Our target was a putative phosphoesterase from Paenibacillus, SAMN05443246_0218, possibly just one domain of it. The site combined a patch of beta strands with neighbouring loops, and we approached it with a helical minibinder of 63 residues.

Target sequence: MNCGIAIFPSKEIQDFANSYRKRFDPNYNRIAPHLTLREPEAWSWNQLSSAADHLEQVTSTITPFDIHFNRFSSFYPAGNVIYLALSSPDPLLKAYKVICSGELAENSRPYHFNPHLTIGQELGDDELHDVLASLKKIELDLTSRIDRVHLLYQTDNQAWTVHQTFLFRGV

Starting binder: MTQADIEEIEDIFQKIFIIKERARKKLSSASGGDIEEVLEIVKKELYIISTDFLELLREILAQ

Folding the sequences together gives this model.
């Protein structure tokens, strides 16, 4: 089954993101507004259980932190995606390095770690350019406290379900 | 250089990473004609990105 690791921002930011996602993101009903820490991978139940034990252990050392969204951006032409971008990925990168260590290590991801909150995808080129131009007129200044991480699995209907939540318990 | 300039540079490198990973995945399973199609897409996308990067550099150097 496909499993991944993500964070969910504050309700304020989720509501803000959903106001765009309803129209512009075909995955709106499959997963809540989120930032991916570990890309989806096929795991057995034993691998999922082992990942949960790892996460319980390493999240004991992570101190809660803030993330700040300051702009709308896109991956165009590489991908027809519009997203909320962080002013700095560094607080989340620090947590990523602890979480995605040992058995959860990703060999290449640390070199290009750019966590983002997707609000539109699978857009045609003209729509993407028009929507992005309109969004860039808006001053974005949203802050979320991040105090936990979620281990997710994908069900047969393609929806993502939280398997377990891990609180950051560092000092 | 401004913080906005730094953010634009970082956004450009993220796009390059996406293009690289998509190409790597497609080329690992591709055959003849599919390989040429993947490489043409990569070429077009990198041309757009490099044009954007050169314009950003000109703007920064004019500061």

Every structure and outcome here came from computation, with no affinity ever measured. All replacements were in the binder, and every residue numbered 70 or higher belonged to the target.

## Trial 1

We began with E7D and E45K. Glu7, on the binder's first helix, hydrogen-bonded to Asn70 and formed a salt bridge with Arg71; Glu45, on the second, rested against Pro77. Together they were predicted to weaken binding sharply. No reliable bound structure emerged, and either the shortened acid or the charge reversal could have been responsible.

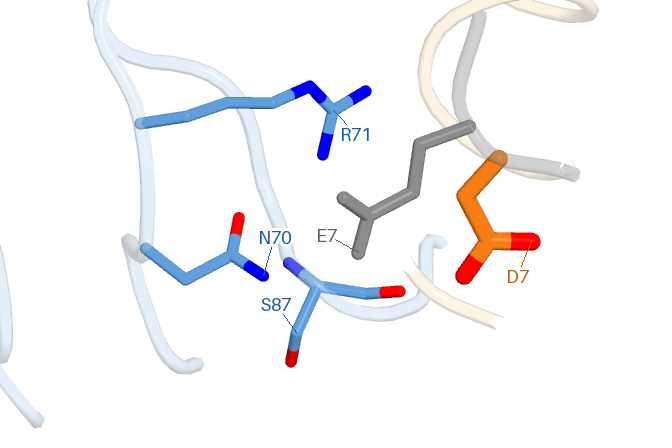
E7D overlaid on the earlier pose near Asn70 and Arg71, with the old side chain gray, the new orange and target residues blue. In every panel, a dashed line is a polar contact in that particular model; the text goes by what most predictions agree on, which may be fewer bonds.

## Trial 2

Next came Q14H and E45R, where Gln14 lay against Phe75 and Asn114, and Glu45 against Pro77. Predicted binding was greatly diminished, again without a trustworthy pose. Both trials put a positive charge at 45, a possible common cause, although neither isolated it.

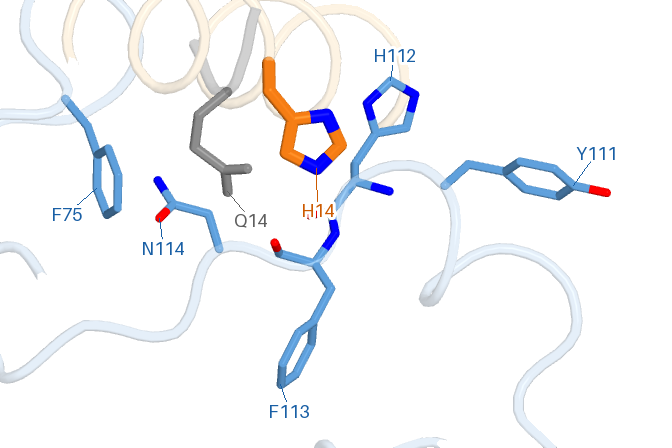
Q14H overlaid on the earlier pose near Phe75, His112 and Asn114.

## Trial 3

K15R replaced a first-helix lysine that touched Phe75 and Tyr76 and hydrogen-bonded to the Tyr76 backbone. It was predicted to strengthen binding and became the current lead. Arginine kept the Phe75 contact and the backbone bond, while binder Gln14 and Arg22 gained packing against His112 and Ala78, respectively. Its broad guanidinium group may have seated the helix better against the loop.

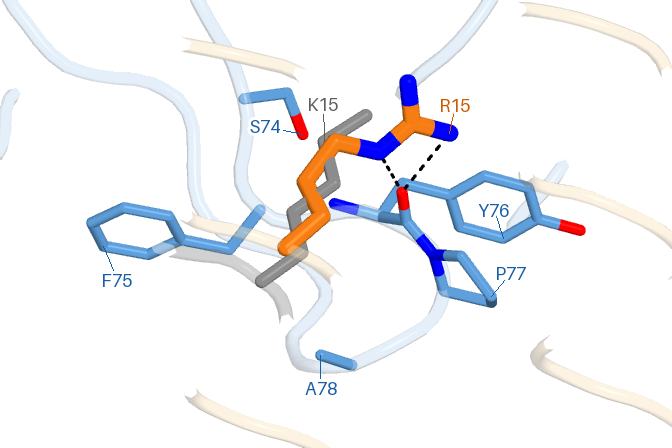
K15R beside Phe75 and Tyr76.

## Trial 4

Q14A came with E21N. Gln14 now hydrogen-bonded to His112 and touched Asn114, whereas Glu21 had no consistent partner. The pair was predicted to boost binding, and both were carried forward. Ala14 only grazed Phe75 and Asn114, and Asn21 made no lasting contact, so the contacts left the gain unexplained.

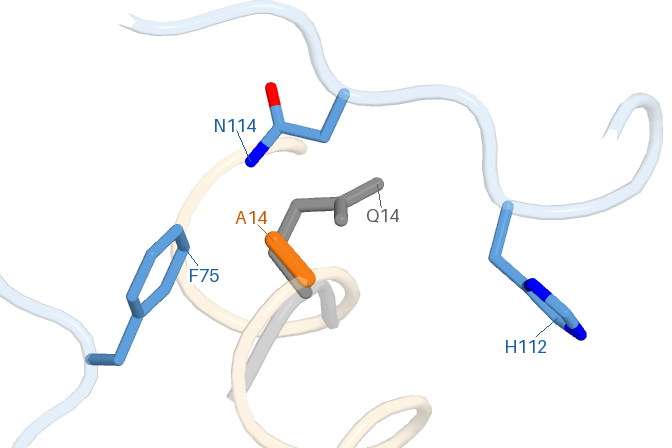
Q14A near Phe75, His112 and Asn114.

## Trial 5

E7F and F17N replaced the glutamate engaging Asn70 and Arg71 and the phenylalanine resting on His112. Binding was predicted to strengthen, making this the current lead. Phe7 lay across Asn70, Arg71 and Ser87, and Asn17 still touched His112. Binder Ile18 also reached Asn114, and Lys20 hydrogen-bonded to His112. A smaller residue at 17 may have let the helix settle closer, but neither replacement was tested alone.

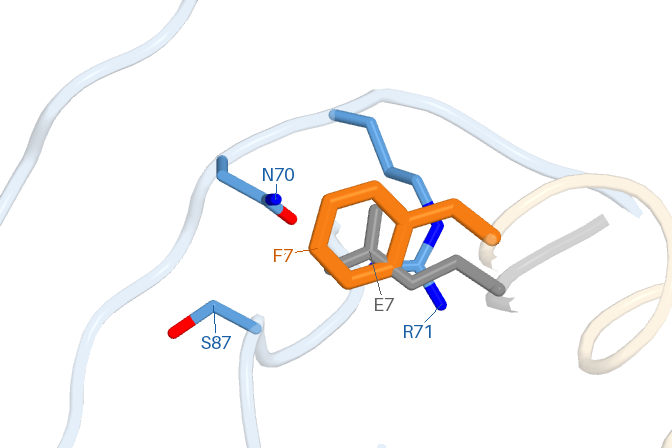
E7F beside Asn70, Arg71 and Ser87.

## Trial 6

F7D removed the ring covering Asn70, Arg71 and Ser87, while V42A trimmed a second-helix residue with no regular target contact. Predicted binding was essentially unchanged, and the current lead stayed. Asp7 restored the Asn70 hydrogen bond and Arg71 salt bridge, suggesting that polar contacts could substitute for aromatic packing.

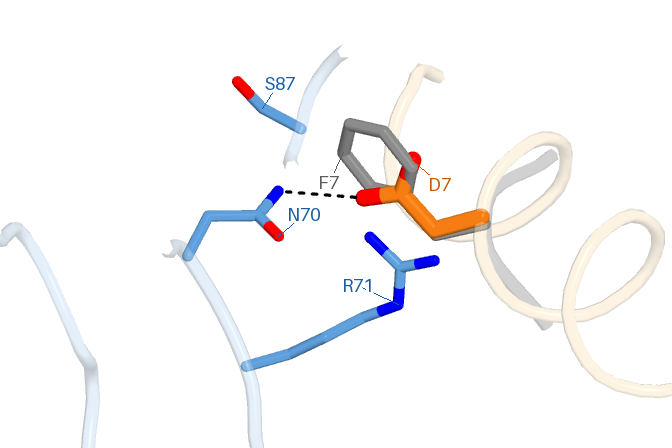
F7D beside Asn70, Arg71 and Ser87.

## Trial 7

F7D returned with R24G, replacing the same ring and a first-helix arginine lying against Arg109. This combination was predicted to diminish binding severely, and no dependable pose was found. Since Asp7 had just been tolerated, suspicion fell on glycine, which removed a contact and tends to destabilize helices.

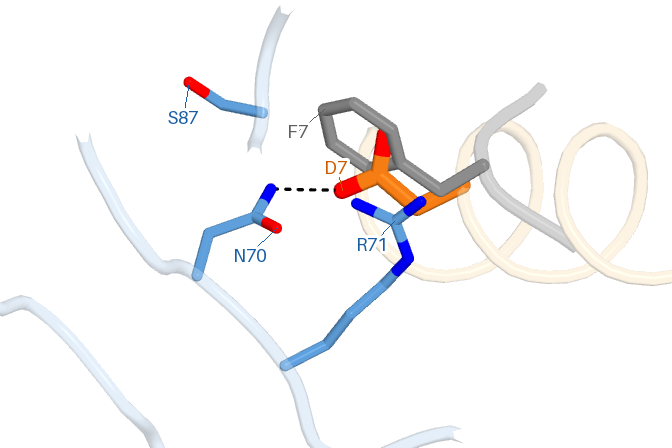
F7D, as paired with R24G, near Asn70, Arg71 and Ser87.

## Trial 8

R24Q alone replaced the arginine touching Arg109. It made little difference to predicted binding and was not kept. Gln24 merely brushed Arg109 and Pro110, so close packing there seemed dispensable, consistent with glycine having disturbed the helix itself.

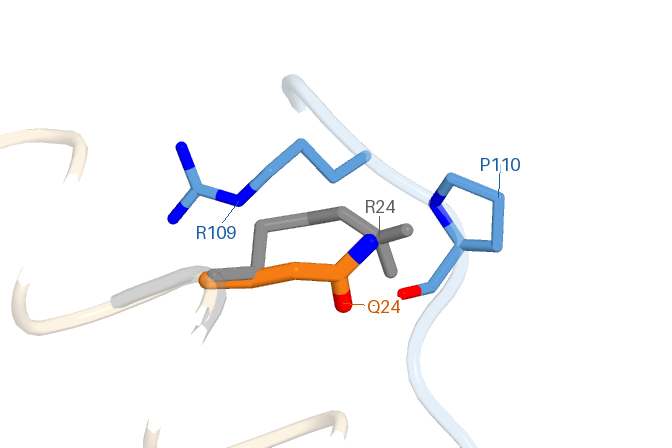
R24Q near Arg109 and Pro110.

## Trial 9

K25N changed a first-helix lysine that scarcely reached Ser108. Predicted binding held level, and the lysine stayed. Asn25 hydrogen-bonded to Ser108, but at the interface's edge such a bond may simply have replaced one with water.

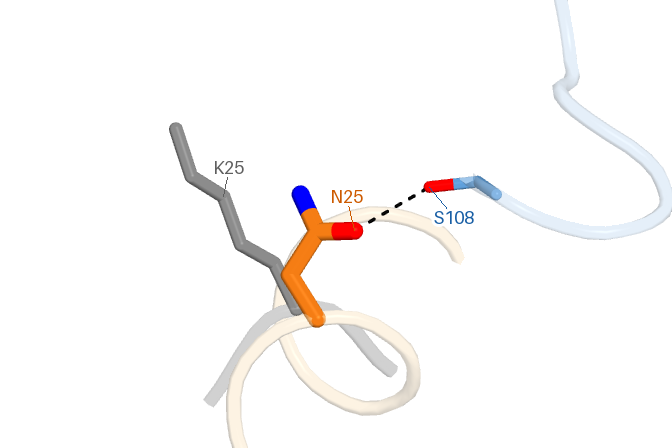
K25N beside Ser108.

## Trial 10

D11E lengthened the first-helix aspartate that formed a salt bridge with Arg71 and a hydrogen bond with Ser73. That single extra methylene was predicted to weaken binding dramatically. Glu11 kept both interactions, but the binder shifted: Phe7 left Arg71 for Ser88 and Pro89, Ile18 lost Asn114, and Lys20 lost its bond to His112. Accommodating the longer acid apparently displaced the helix.

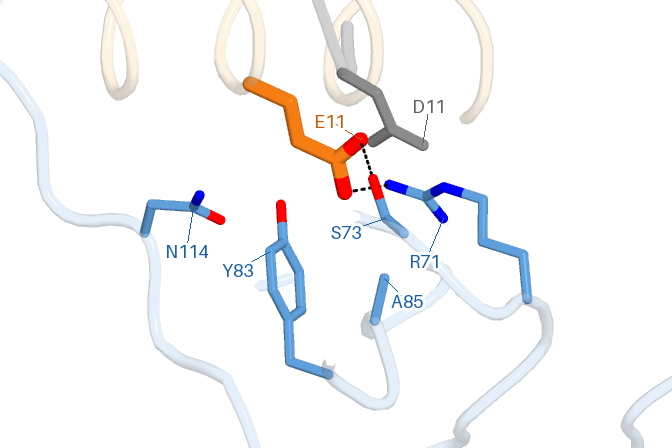
D11E near Arg71, Ser73 and Tyr83.

## Trial 11

R15K and K20S replaced the arginine engaging Phe75 and the Tyr76 backbone, and the lysine bonded to His112. They were predicted to diminish binding. Lys15 retained the backbone bond, but Ser20 hardly reached His112. Reversing the third trial's replacement probably contributed, and the lost histidine bond may have too.

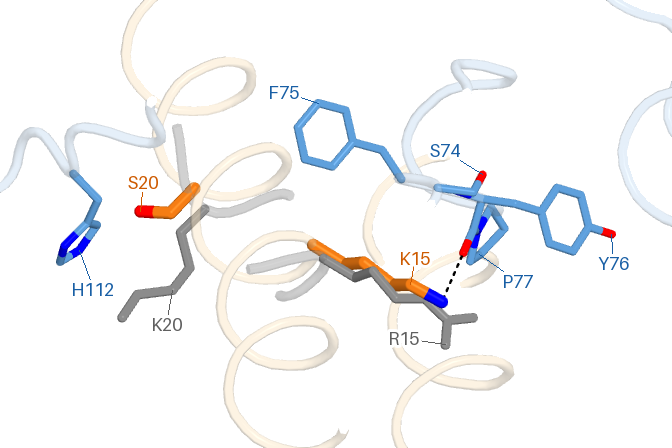
R15K and K20S near Phe75, Tyr76 and His112.

## Trial 12

D11N was combined with I49L. Asp11 held Arg71 and Ser73, while Ile49, on the second helix, pressed against Pro77. The pair was predicted to weaken binding heavily, leaving no credible pose. Neutral asparagine could not form the salt bridge, a likely cause, though leucine's different shape might also have mattered.

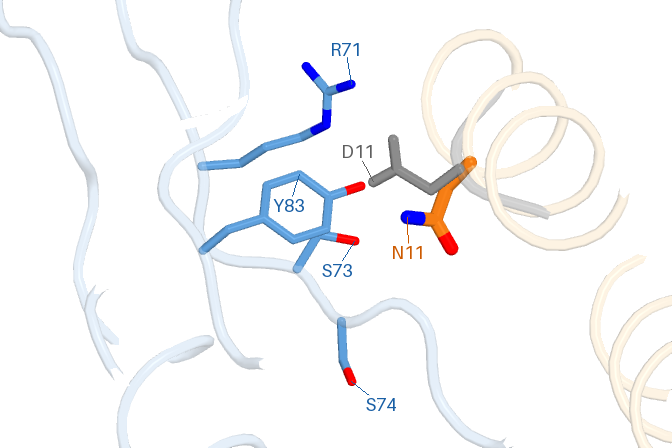
D11N overlaid on the earlier pose near Arg71 and Ser73.

## Trial 13

F7D was paired with I18A. Phe7 covered Asn70, Arg71 and Ser87; Ile18, on the same helix, nestled among Phe75, Ala78 and Asn114. Predicted binding was drastically diminished, and the binder could not be placed reliably. Given the earlier tolerance of Asp7, losing isoleucine's hydrophobic bulk was the likelier explanation.

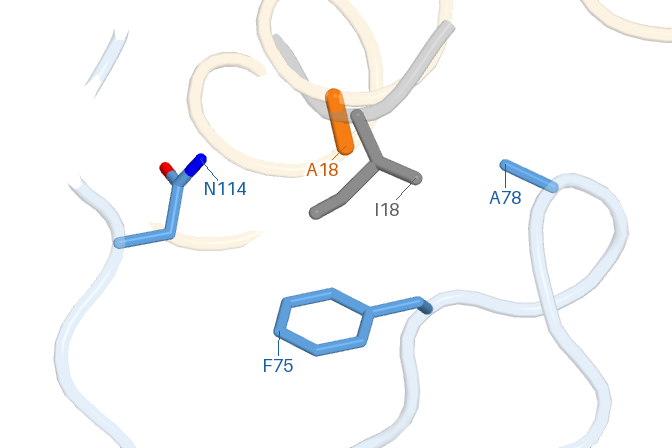
I18A overlaid on the earlier pose near Phe75, Ala78 and Asn114.

## Trial 14

E45Q neutralized the glutamate resting on Pro77. Predicted binding barely moved, so the current lead remained. Gln45 kept the packing and added a hydrogen bond to the Pro77 backbone, while binder Glu8 gained a salt bridge with Lys136. Negative charge at 45 thus appeared unnecessary.

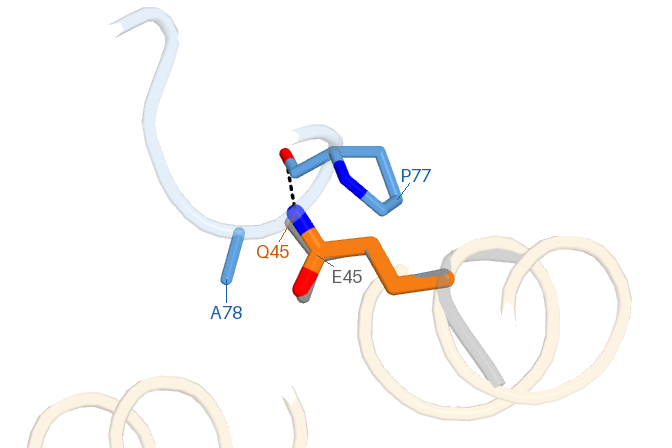
E45Q beside Pro77 and Ala78.

## Trial 15

D11N and K25A replaced the aspartate holding Arg71 and Ser73 and the lysine skimming Ser108. They were predicted to weaken binding greatly, with no convincing pose. Position 25 had already tolerated a change, so this second loss with Asn11 pointed toward the missing charge.

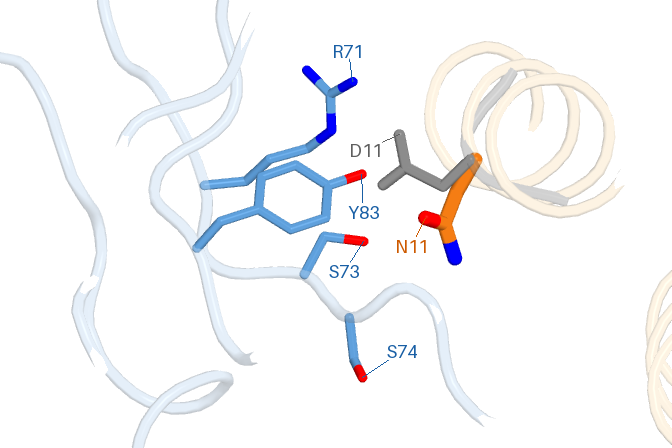
D11N, from the variant with K25A, overlaid on the earlier pose near Arg71 and Ser73.

## Trial 16

I6M altered a first-helix residue with no persistent target contact. Predicted binding stayed about the same, and isoleucine was retained. Methionine found no partner either, probably explaining the indifference.

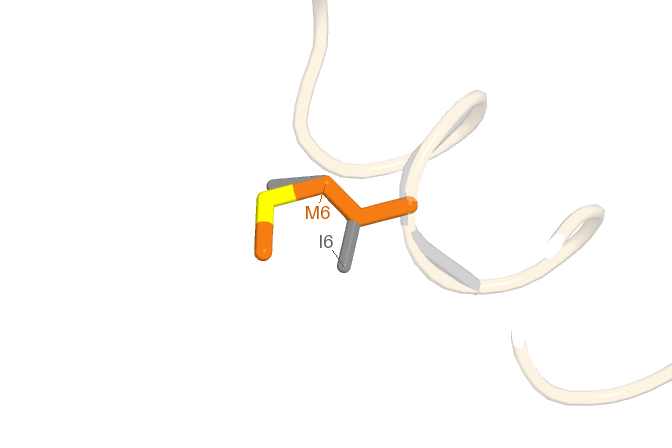
I6M, with no target residue close enough to draw.

## Trial 17

F7Y and N17H replaced the ring over Asn70, Arg71 and Ser87 and the asparagine touching His112. The prediction was for diminished binding. Tyr7 added a hydrogen bond to Asn70, and His17 one to the His112 backbone. However, binder Asn21 lost its own bond to that backbone and its contact with Tyr111, while Ile18 lost Asn114. The bulkier histidine may have crowded its neighbours, although tyrosine could have shared responsibility.

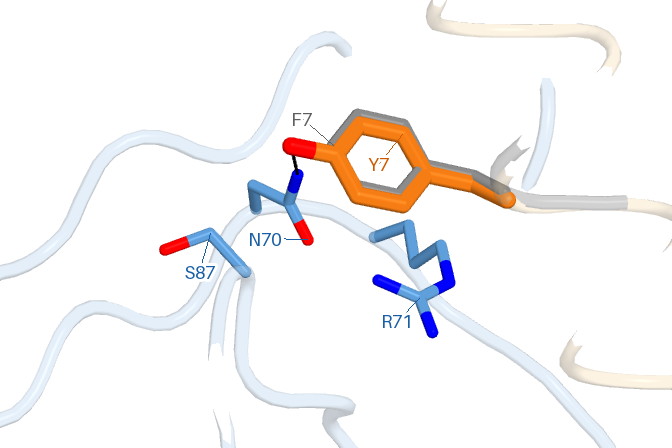
F7Y beside Asn70, Arg71 and Ser87.

## The resulting design

The best design overall came from trial 5 and carried E7F, Q14A, K15R, F17N and E21N. It was predicted to bind much more strongly than the start, with a confidently modelled interface.

Final binder: MTQADIFEIEDIFARINIIKNRARKKLSSASGGDIEEVLEIVKKELYIISTDFLELLREILAQ

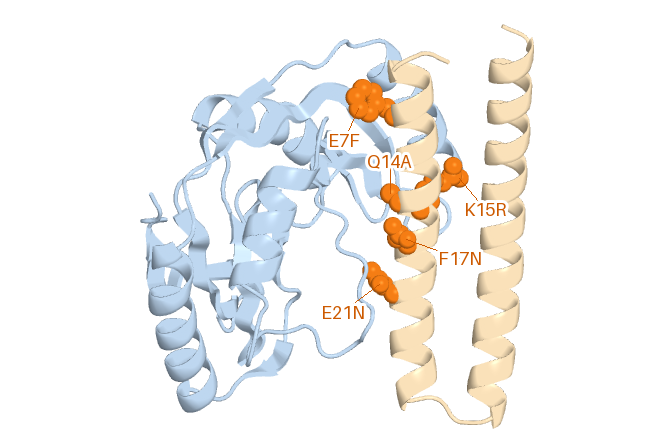
The final complex, with the target pale blue, the binder pale orange and replaced side chains as orange spheres.

So what did this target want? The predictions favored a short acid at binder position 11 for Arg71 and Ser73, arginine at 15 for Phe75 and the Tyr76 backbone, and, by inference, hydrophobic bulk at 18. Around target His112, they favored Ala14, Asn17, Lys20 and Asn21, though each was tested only alongside another replacement. Position 7 accepted phenylalanine or aspartate. Binder Ile19 and Arg22 met Ala78, and Glu45, Ile48 and Ile49 gathered around Pro77, with glutamine also acceptable at 45.

The predictions argued most clearly against lengthening Asp11. Paired replacements also cautioned against neutralizing it, shrinking Ile18, putting glycine at 24 or placing positive charge at 45. Extra hydrogen bonds at 25 or 45 brought no predicted gain; keeping the first helix seated across the strands and loops seemed to matter more.